User: The target is a calcium-binding protein from a Betaproteobacteria bacterium, possibly a single domain of it.

Target sequence: MQGLLEEMQQCKSVKACIDFALTDAYGEYEHASAWLTCIETMFGRFDRVRLMGEQVALQGFNLENELTVVVVCRKGKRRACIALDSVEFPDITPIEARWLKAWRKSSRGVA

Starting minibinder sequence: MSDKERQALESIYDFAGVPPKDLRLVVEFEPNPKGESVILYEFRDFYIVGNFDKNDKIEHLSIQPKSDPEPKPPN

All structures and binding effects discussed here are computed predictions, not measurements.

What does the binder mutation E59Q do?

Model: E59Q is predicted to be neutral. On the binder's fourth strand, E59 hydrogen-bonds to target N65 but also lies near the like charge of target E64. Glutamine removes that repulsion, yet it loses the hydrogen bond and only grazes target E64 and C81, while binder H60 comes away from target T68. These effects may cancel. The starting design remains the parent sequence, the one on which the next mutation is made.

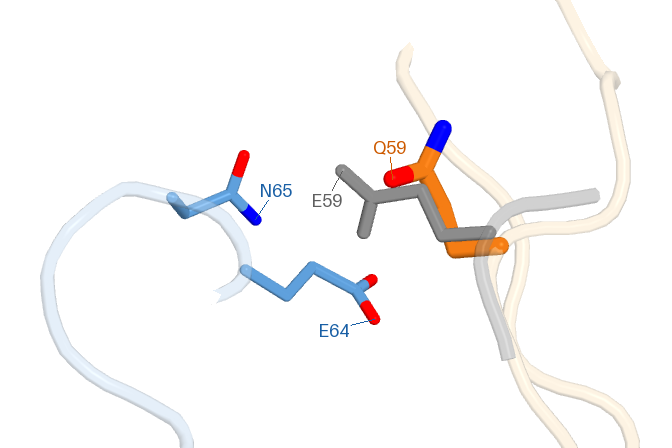
E59Q near target E64 and N65, with the old side chain in gray, the new one in orange and target residues in blue. Dashes in these pictures mark polar contacts in a single prediction; the description keeps to bonds found in a majority of the models.

User: What about L61Y, on the same strand?

Model: Predicted affinity is about the same, so L61Y is not kept. Tyrosine, like leucine, forms backbone hydrogen bonds with target C81 and A83 and rests against target I82. Elsewhere, binder I48 gains contact with target M52, while binder D14 loses its hydrogen bond to target K75 and binder H60 leaves target T68. The preserved strand pairing may be why little changes overall.

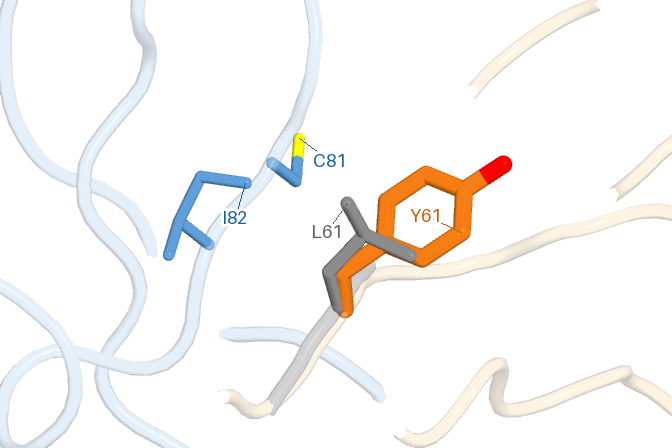
L61Y beside target C81 and I82.

User: How does I63S fare?

Model: It underperforms in silico and is set aside. Binder I63, also on the fourth strand, nestles against target L51, M52 and S86, with a backbone hydrogen bond to S86. The serine design has no reliably predicted binding mode. A small polar side chain probably cannot cover the hydrophobic patch that isoleucine does.

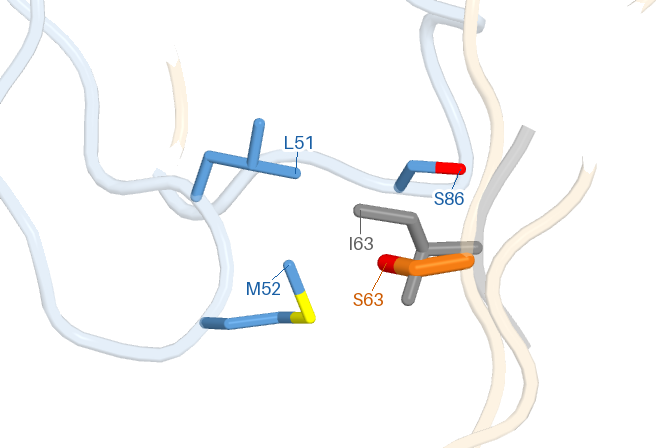
I63S with target L51, M52 and S86.

User: And F43N?

Model: F43N brings a large predicted loss. From the binder's second strand, F43 lies against target M52, and methionine's flexible, sulfur-containing side chain is a good partner for an aromatic ring. With asparagine the binder cannot be placed with confidence, which suggests that a short amide is a poor substitute. The parent sequence stays.

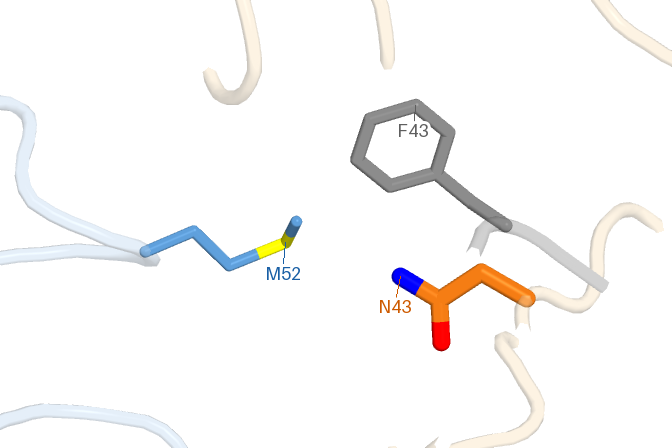
F43N near target M52, with the variant laid onto the parent's pose.

User: What happens with K21S?

Model: The design performs about as well as the parent sequence in silico and is not adopted. Binder position 21 is in a loop, where neither lysine nor serine keeps a steady contact with the target. A salt bridge appears between binder E10 and target R78, without an evident benefit.

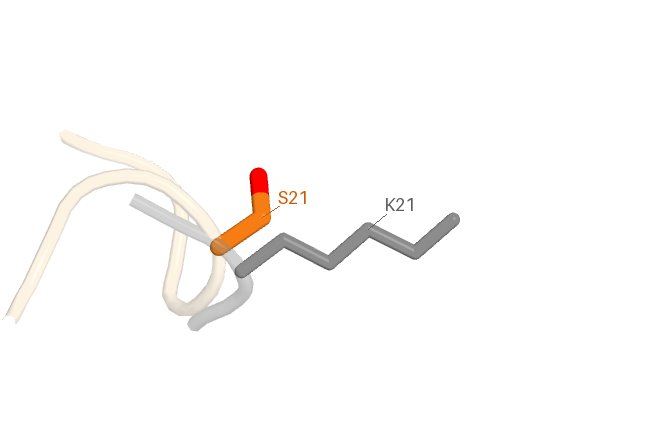
K21S, with no target residue close enough to be drawn.

User: E36R is also in a loop. What is its effect?

Model: It is predicted to be strongly deleterious and is dropped. Binder E36 only brushes target N65, yet the arginine design yields no dependable model of the complex. The charge reversal or an effect on the loop's shape could matter, but the contacts do not explain a loss this large.

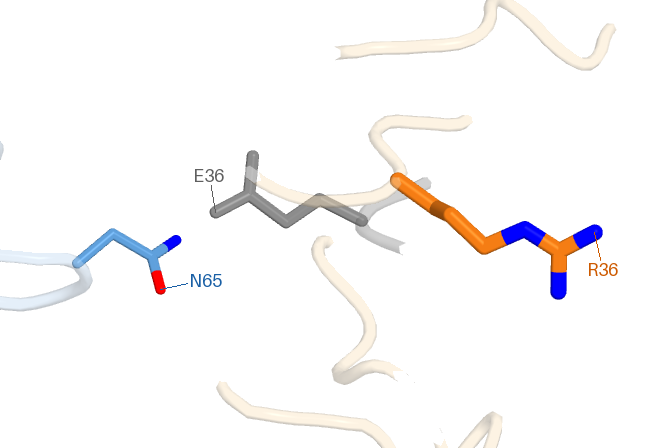
E36R near target N65, with the variant overlaid on the parent's pose.

User: What does F43H do?

Model: Predicted affinity decreases sharply, and the parent sequence stands. Where phenylalanine sits against target M52, histidine leaves the binder's placement uncertain. Histidine is aromatic, but it is smaller and more polar, so having a ring is apparently not enough at this position.

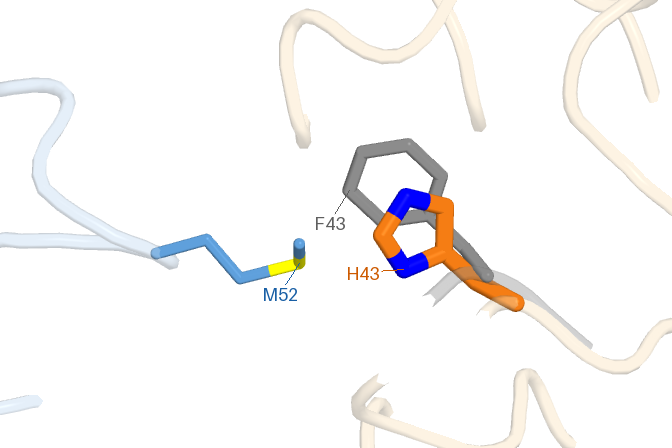
F43H beside target M52, with the variant laid onto the parent's pose.

User: How about F15D?

Model: F15D is predicted to be deleterious and is not kept. On the binder's first helix, F15 lies across target C73, R74, K75, R78, R79 and A80. Although that stretch is rich in positive charge, aspartate gives no convincing docked arrangement. The likely need is for a broad nonpolar surface, which the long carbon chains of lysine and arginine can lean on.

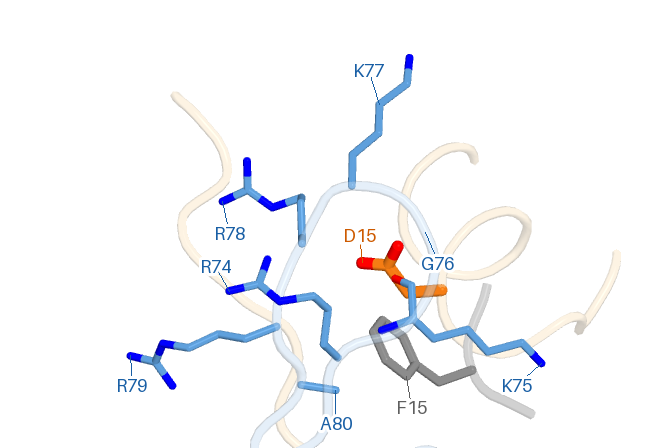
F15D with the target stretch from R74 to A80.

User: And F43A?

Model: This design falls far below the parent sequence in silico and is discarded. Alanine removes the ring that meets target M52, and the complex is no longer confidently predicted. Taken with asparagine and histidine, this suggests that binder position 43 needs both size and hydrophobic surface.

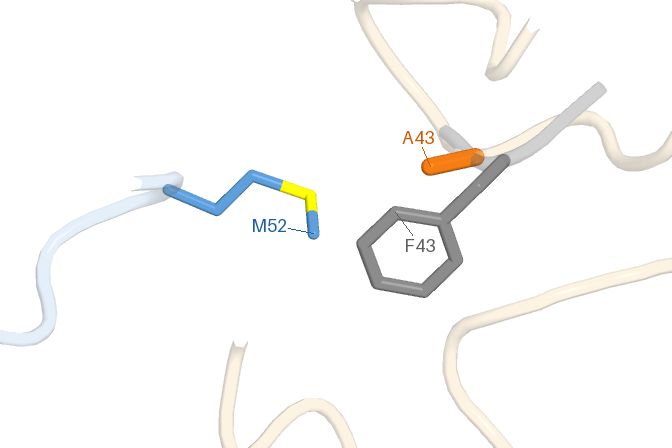
F43A next to target M52.

User: What comes of E59F?

Model: A predicted loss, so the parent sequence is unchanged. Phenylalanine's side chain cannot reproduce glutamate's hydrogen bond to target N65, and its own contacts are unclear because no trustworthy pose emerges. Glutamine also gives up that bond and is neutral, so the trouble is more plausibly a bulky nonpolar ring beside the polar target residues E64 and N65.

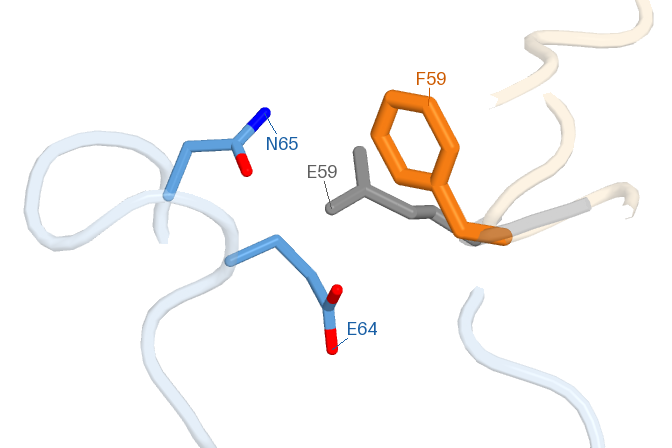
E59F with target E64 and N65.

User: What does F43Y do?

Model: F43Y gives a large predicted gain and becomes the new parent sequence. Tyrosine keeps the contact with target M52, and the binder shifts on the target. Binder S11 now meets target R78, binder F46 reaches target S86, and binder H60 reaches target R79. Binder E59 also escapes the like charge of target E64. In exchange, binder D14 loses its hydrogen bond to target K75, and binder F15 leaves target R79.

Tyrosine retains the six-membered ring that the other replacements lack. Its hydroxyl has no identified partner, so the gain may come from the reseating of the whole interface.

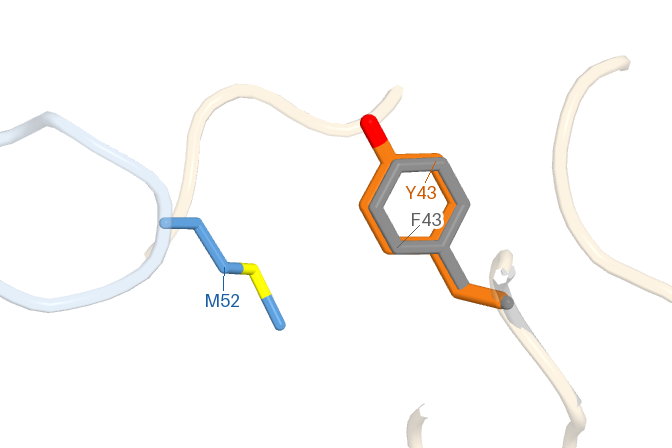
F43Y at target M52, with the old binder laid onto the new pose.

User: How does S11Y do on that background?

Model: Predicted affinity increases, and S11Y joins F43Y in the parent sequence. On the binder's first helix, serine simply touches target R78. Tyrosine keeps that contact and adds a hydrogen bond to the backbone of target R79, while binder I48 comes against target M52. Tyrosine seems suited here because its ring can lie along the arginine while its hydroxyl reaches farther than serine's.

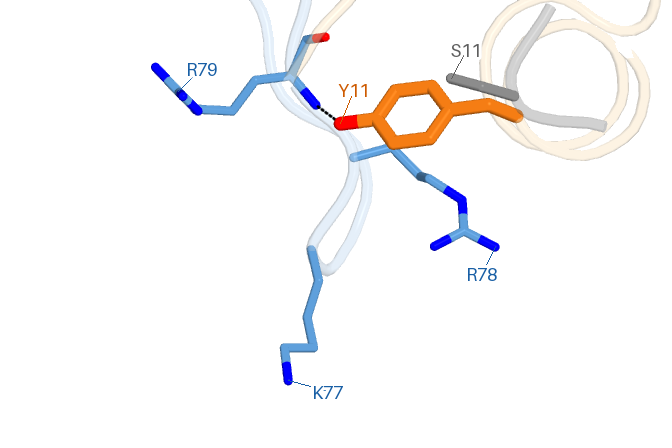
S11Y with target K77, R78 and R79.

User: What about Q64L?

Model: It is predicted to be neutral and is not carried forward. At this position on the binder's fourth strand, glutamine and leucine both just skim target A83 and S86. Extra hydrophobicity probably offers little where so little surface meets the target.

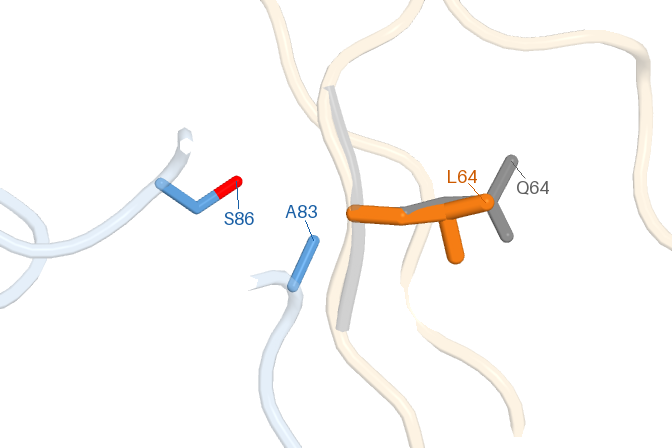
Q64L near target A83 and S86.

User: And F15S?

Model: F15S underperforms by a wide margin in silico, so F15 stays. The phenylalanine contacts target C73, R74, K75, R78, A80 and I82, of which serine retains only I82. The pose shifts, and binder Y11 trades its interactions with target R78 and R79 for contact with target A80 and a hydrogen bond to the backbone of target C81. Binder D14 gains a backbone hydrogen bond with target K75, while binder F46 leaves target S86. The new contacts apparently cannot make up for the missing ring, in line with F15D.

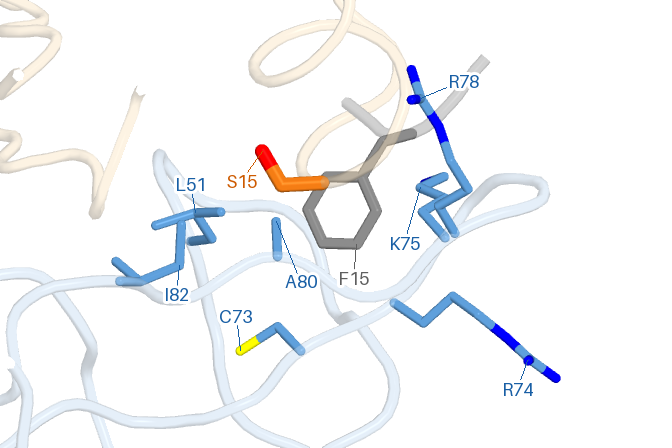
F15S among target L51, C73, R74, K75, R78, A80 and I82.

User: What is the result of L61F?

Model: Predicted affinity decreases steeply, and the mutation is rejected. In the current parent, binder L61 pairs its backbone with target R79 and C81 and rests on target A80, a different register from that of the starting design. Phenylalanine keeps all of this. Binder I48 loses target M52, while binder F15 gains target V56 and R79.

These changes do not readily explain the size of the loss. A ring may fit poorly in this register, since the neutral L61Y result belongs to the earlier one.

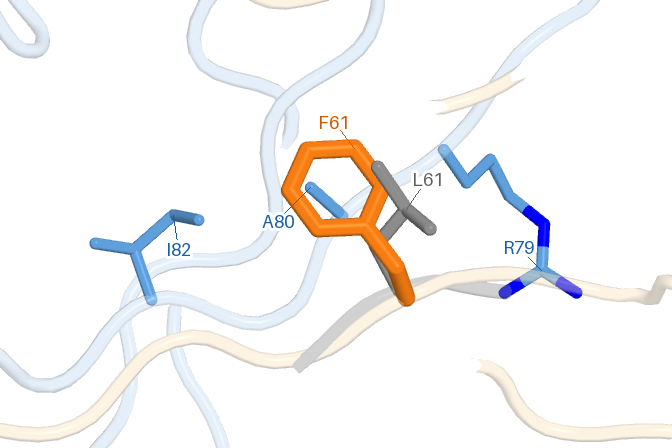
L61F with target R79, A80 and I82.

User: How does L61E compare with the parent sequence?

Model: It is predicted to be strongly deleterious, so leucine remains. Glutamate keeps the backbone pairing with target C81 but loses both the pairing with target R79 and the contact with target A80. Binder F15 again picks up target V56 and R79. A charged side chain probably suits this nonpolar spot badly and loosens the paired strands.

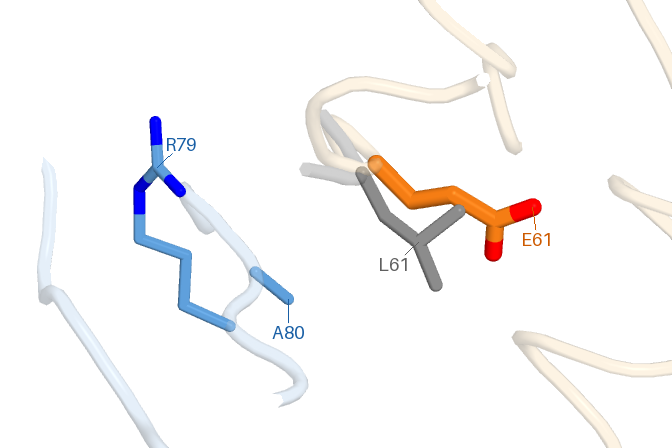
L61E beside target R79 and A80.

User: What happens with I63Q?

Model: The predicted loss is large, and I63Q is not kept. In the parent, binder I63 pairs its backbone with target C81 and A83 and sits against target L51, M52 and I82. Glutamine preserves the pairing and the I82 contact and adds a hydrogen bond to target S86, but gives up L51 and M52. Binder F46 also loses target S86, while binder F15 gains contacts with target V56 and R79 and a backbone hydrogen bond to target K75. The added hydrogen bonds seem worth less than the lost hydrophobic packing.

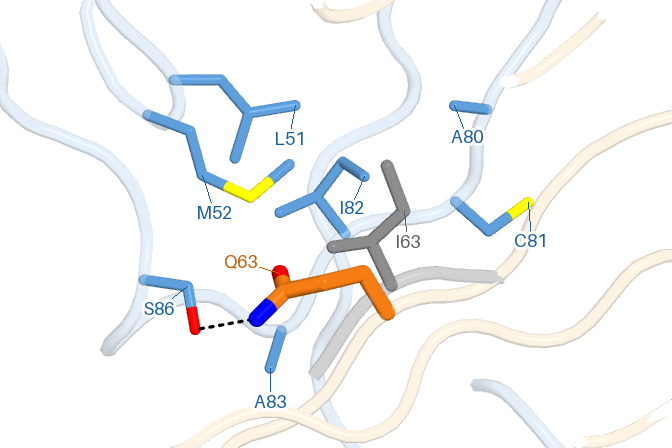
I63Q with target L51, M52, A80, C81, I82, A83 and S86.

User: What about D68Y?

Model: D68Y outperforms the parent sequence in silico and is carried forward. In a binder loop, aspartate forms a salt bridge with target R108. Tyrosine instead settles against target A83 and D85, and binder F15 gains contact with target V56. Surface salt bridges often contribute little because water competes for both charges, so the ring's packing may be worth more. Removing a negative charge near target D85 could also help.

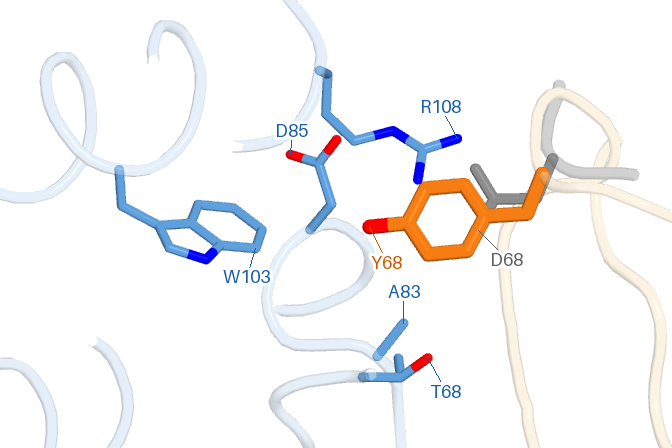
Binder D68Y with target T68, A83, D85, W103 and R108.

User: And I63R?

Model: I63R is predicted to be highly deleterious and is left out. In this parent, binder I63 pairs with the backbone of target C81 and A83 and leans on target I82. With arginine, no binding mode can be assigned reliably. As with serine and glutamine, the likely problem is a polar side chain in a hydrophobic site, here with added length and charge.

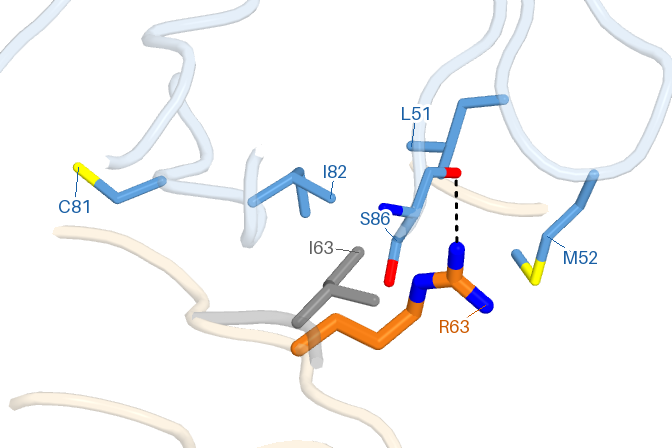
I63R with target L51, M52, C81, I82 and S86.

User: Which design is best overall, and what does this target want from a binder?

Model: The best is S11Y/F43Y/D68Y, which far outperforms the starting design in silico and has a confidently predicted interface.

Final sequence: MSDKERQALEYIYDFAGVPPKDLRLVVEFEPNPKGESVILYEYRDFYIVGNFDKNDKIEHLSIQPKSYPEPKPPN

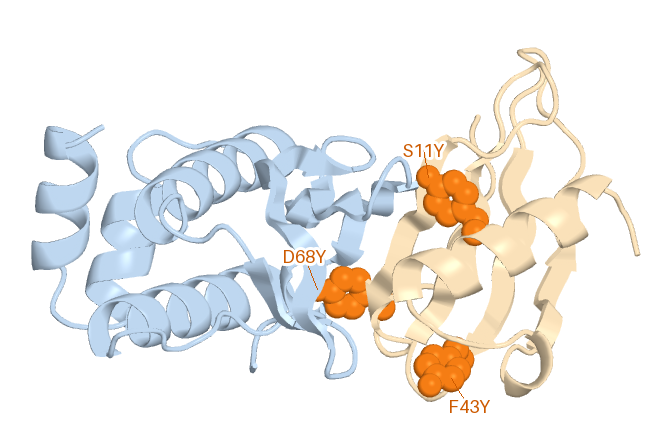
The whole final complex, with the target in pale blue, the binder in pale orange and the S11Y/F43Y/D68Y side chains as orange spheres.

The predictions favor a binder strand that pairs with the target backbone at R79, C81 and A83, using aliphatic side chains at binder L61 and I63. Around that strand they favor aromatic residues. Binder F15 covers the target surface formed by V56, C73 to K75, R78, A80 and I82, while binder Y43 and F46 meet target M52. Tyrosine is preferred at binder position 43, at 11, where it lies on target R78 and bonds to the backbone of target R79, and at 68, against target A83 and D85. Binder D14 adds a salt bridge to target R78, and binder S62 a hydrogen bond to target E64, though neither is tested by mutation.

On the binder, the predictions disfavor small or strongly polar replacements at 15 and 43, polar or charged ones at 63, phenylalanine at 59, arginine at 36 and, in the final register, phenylalanine or glutamate at 61. The mutations tried at 21 and 64 make little difference. Overall, they favor adding aromatic contacts while keeping the existing hydrophobic packing, and disfavor trading that packing for a hydrogen bond or a charge.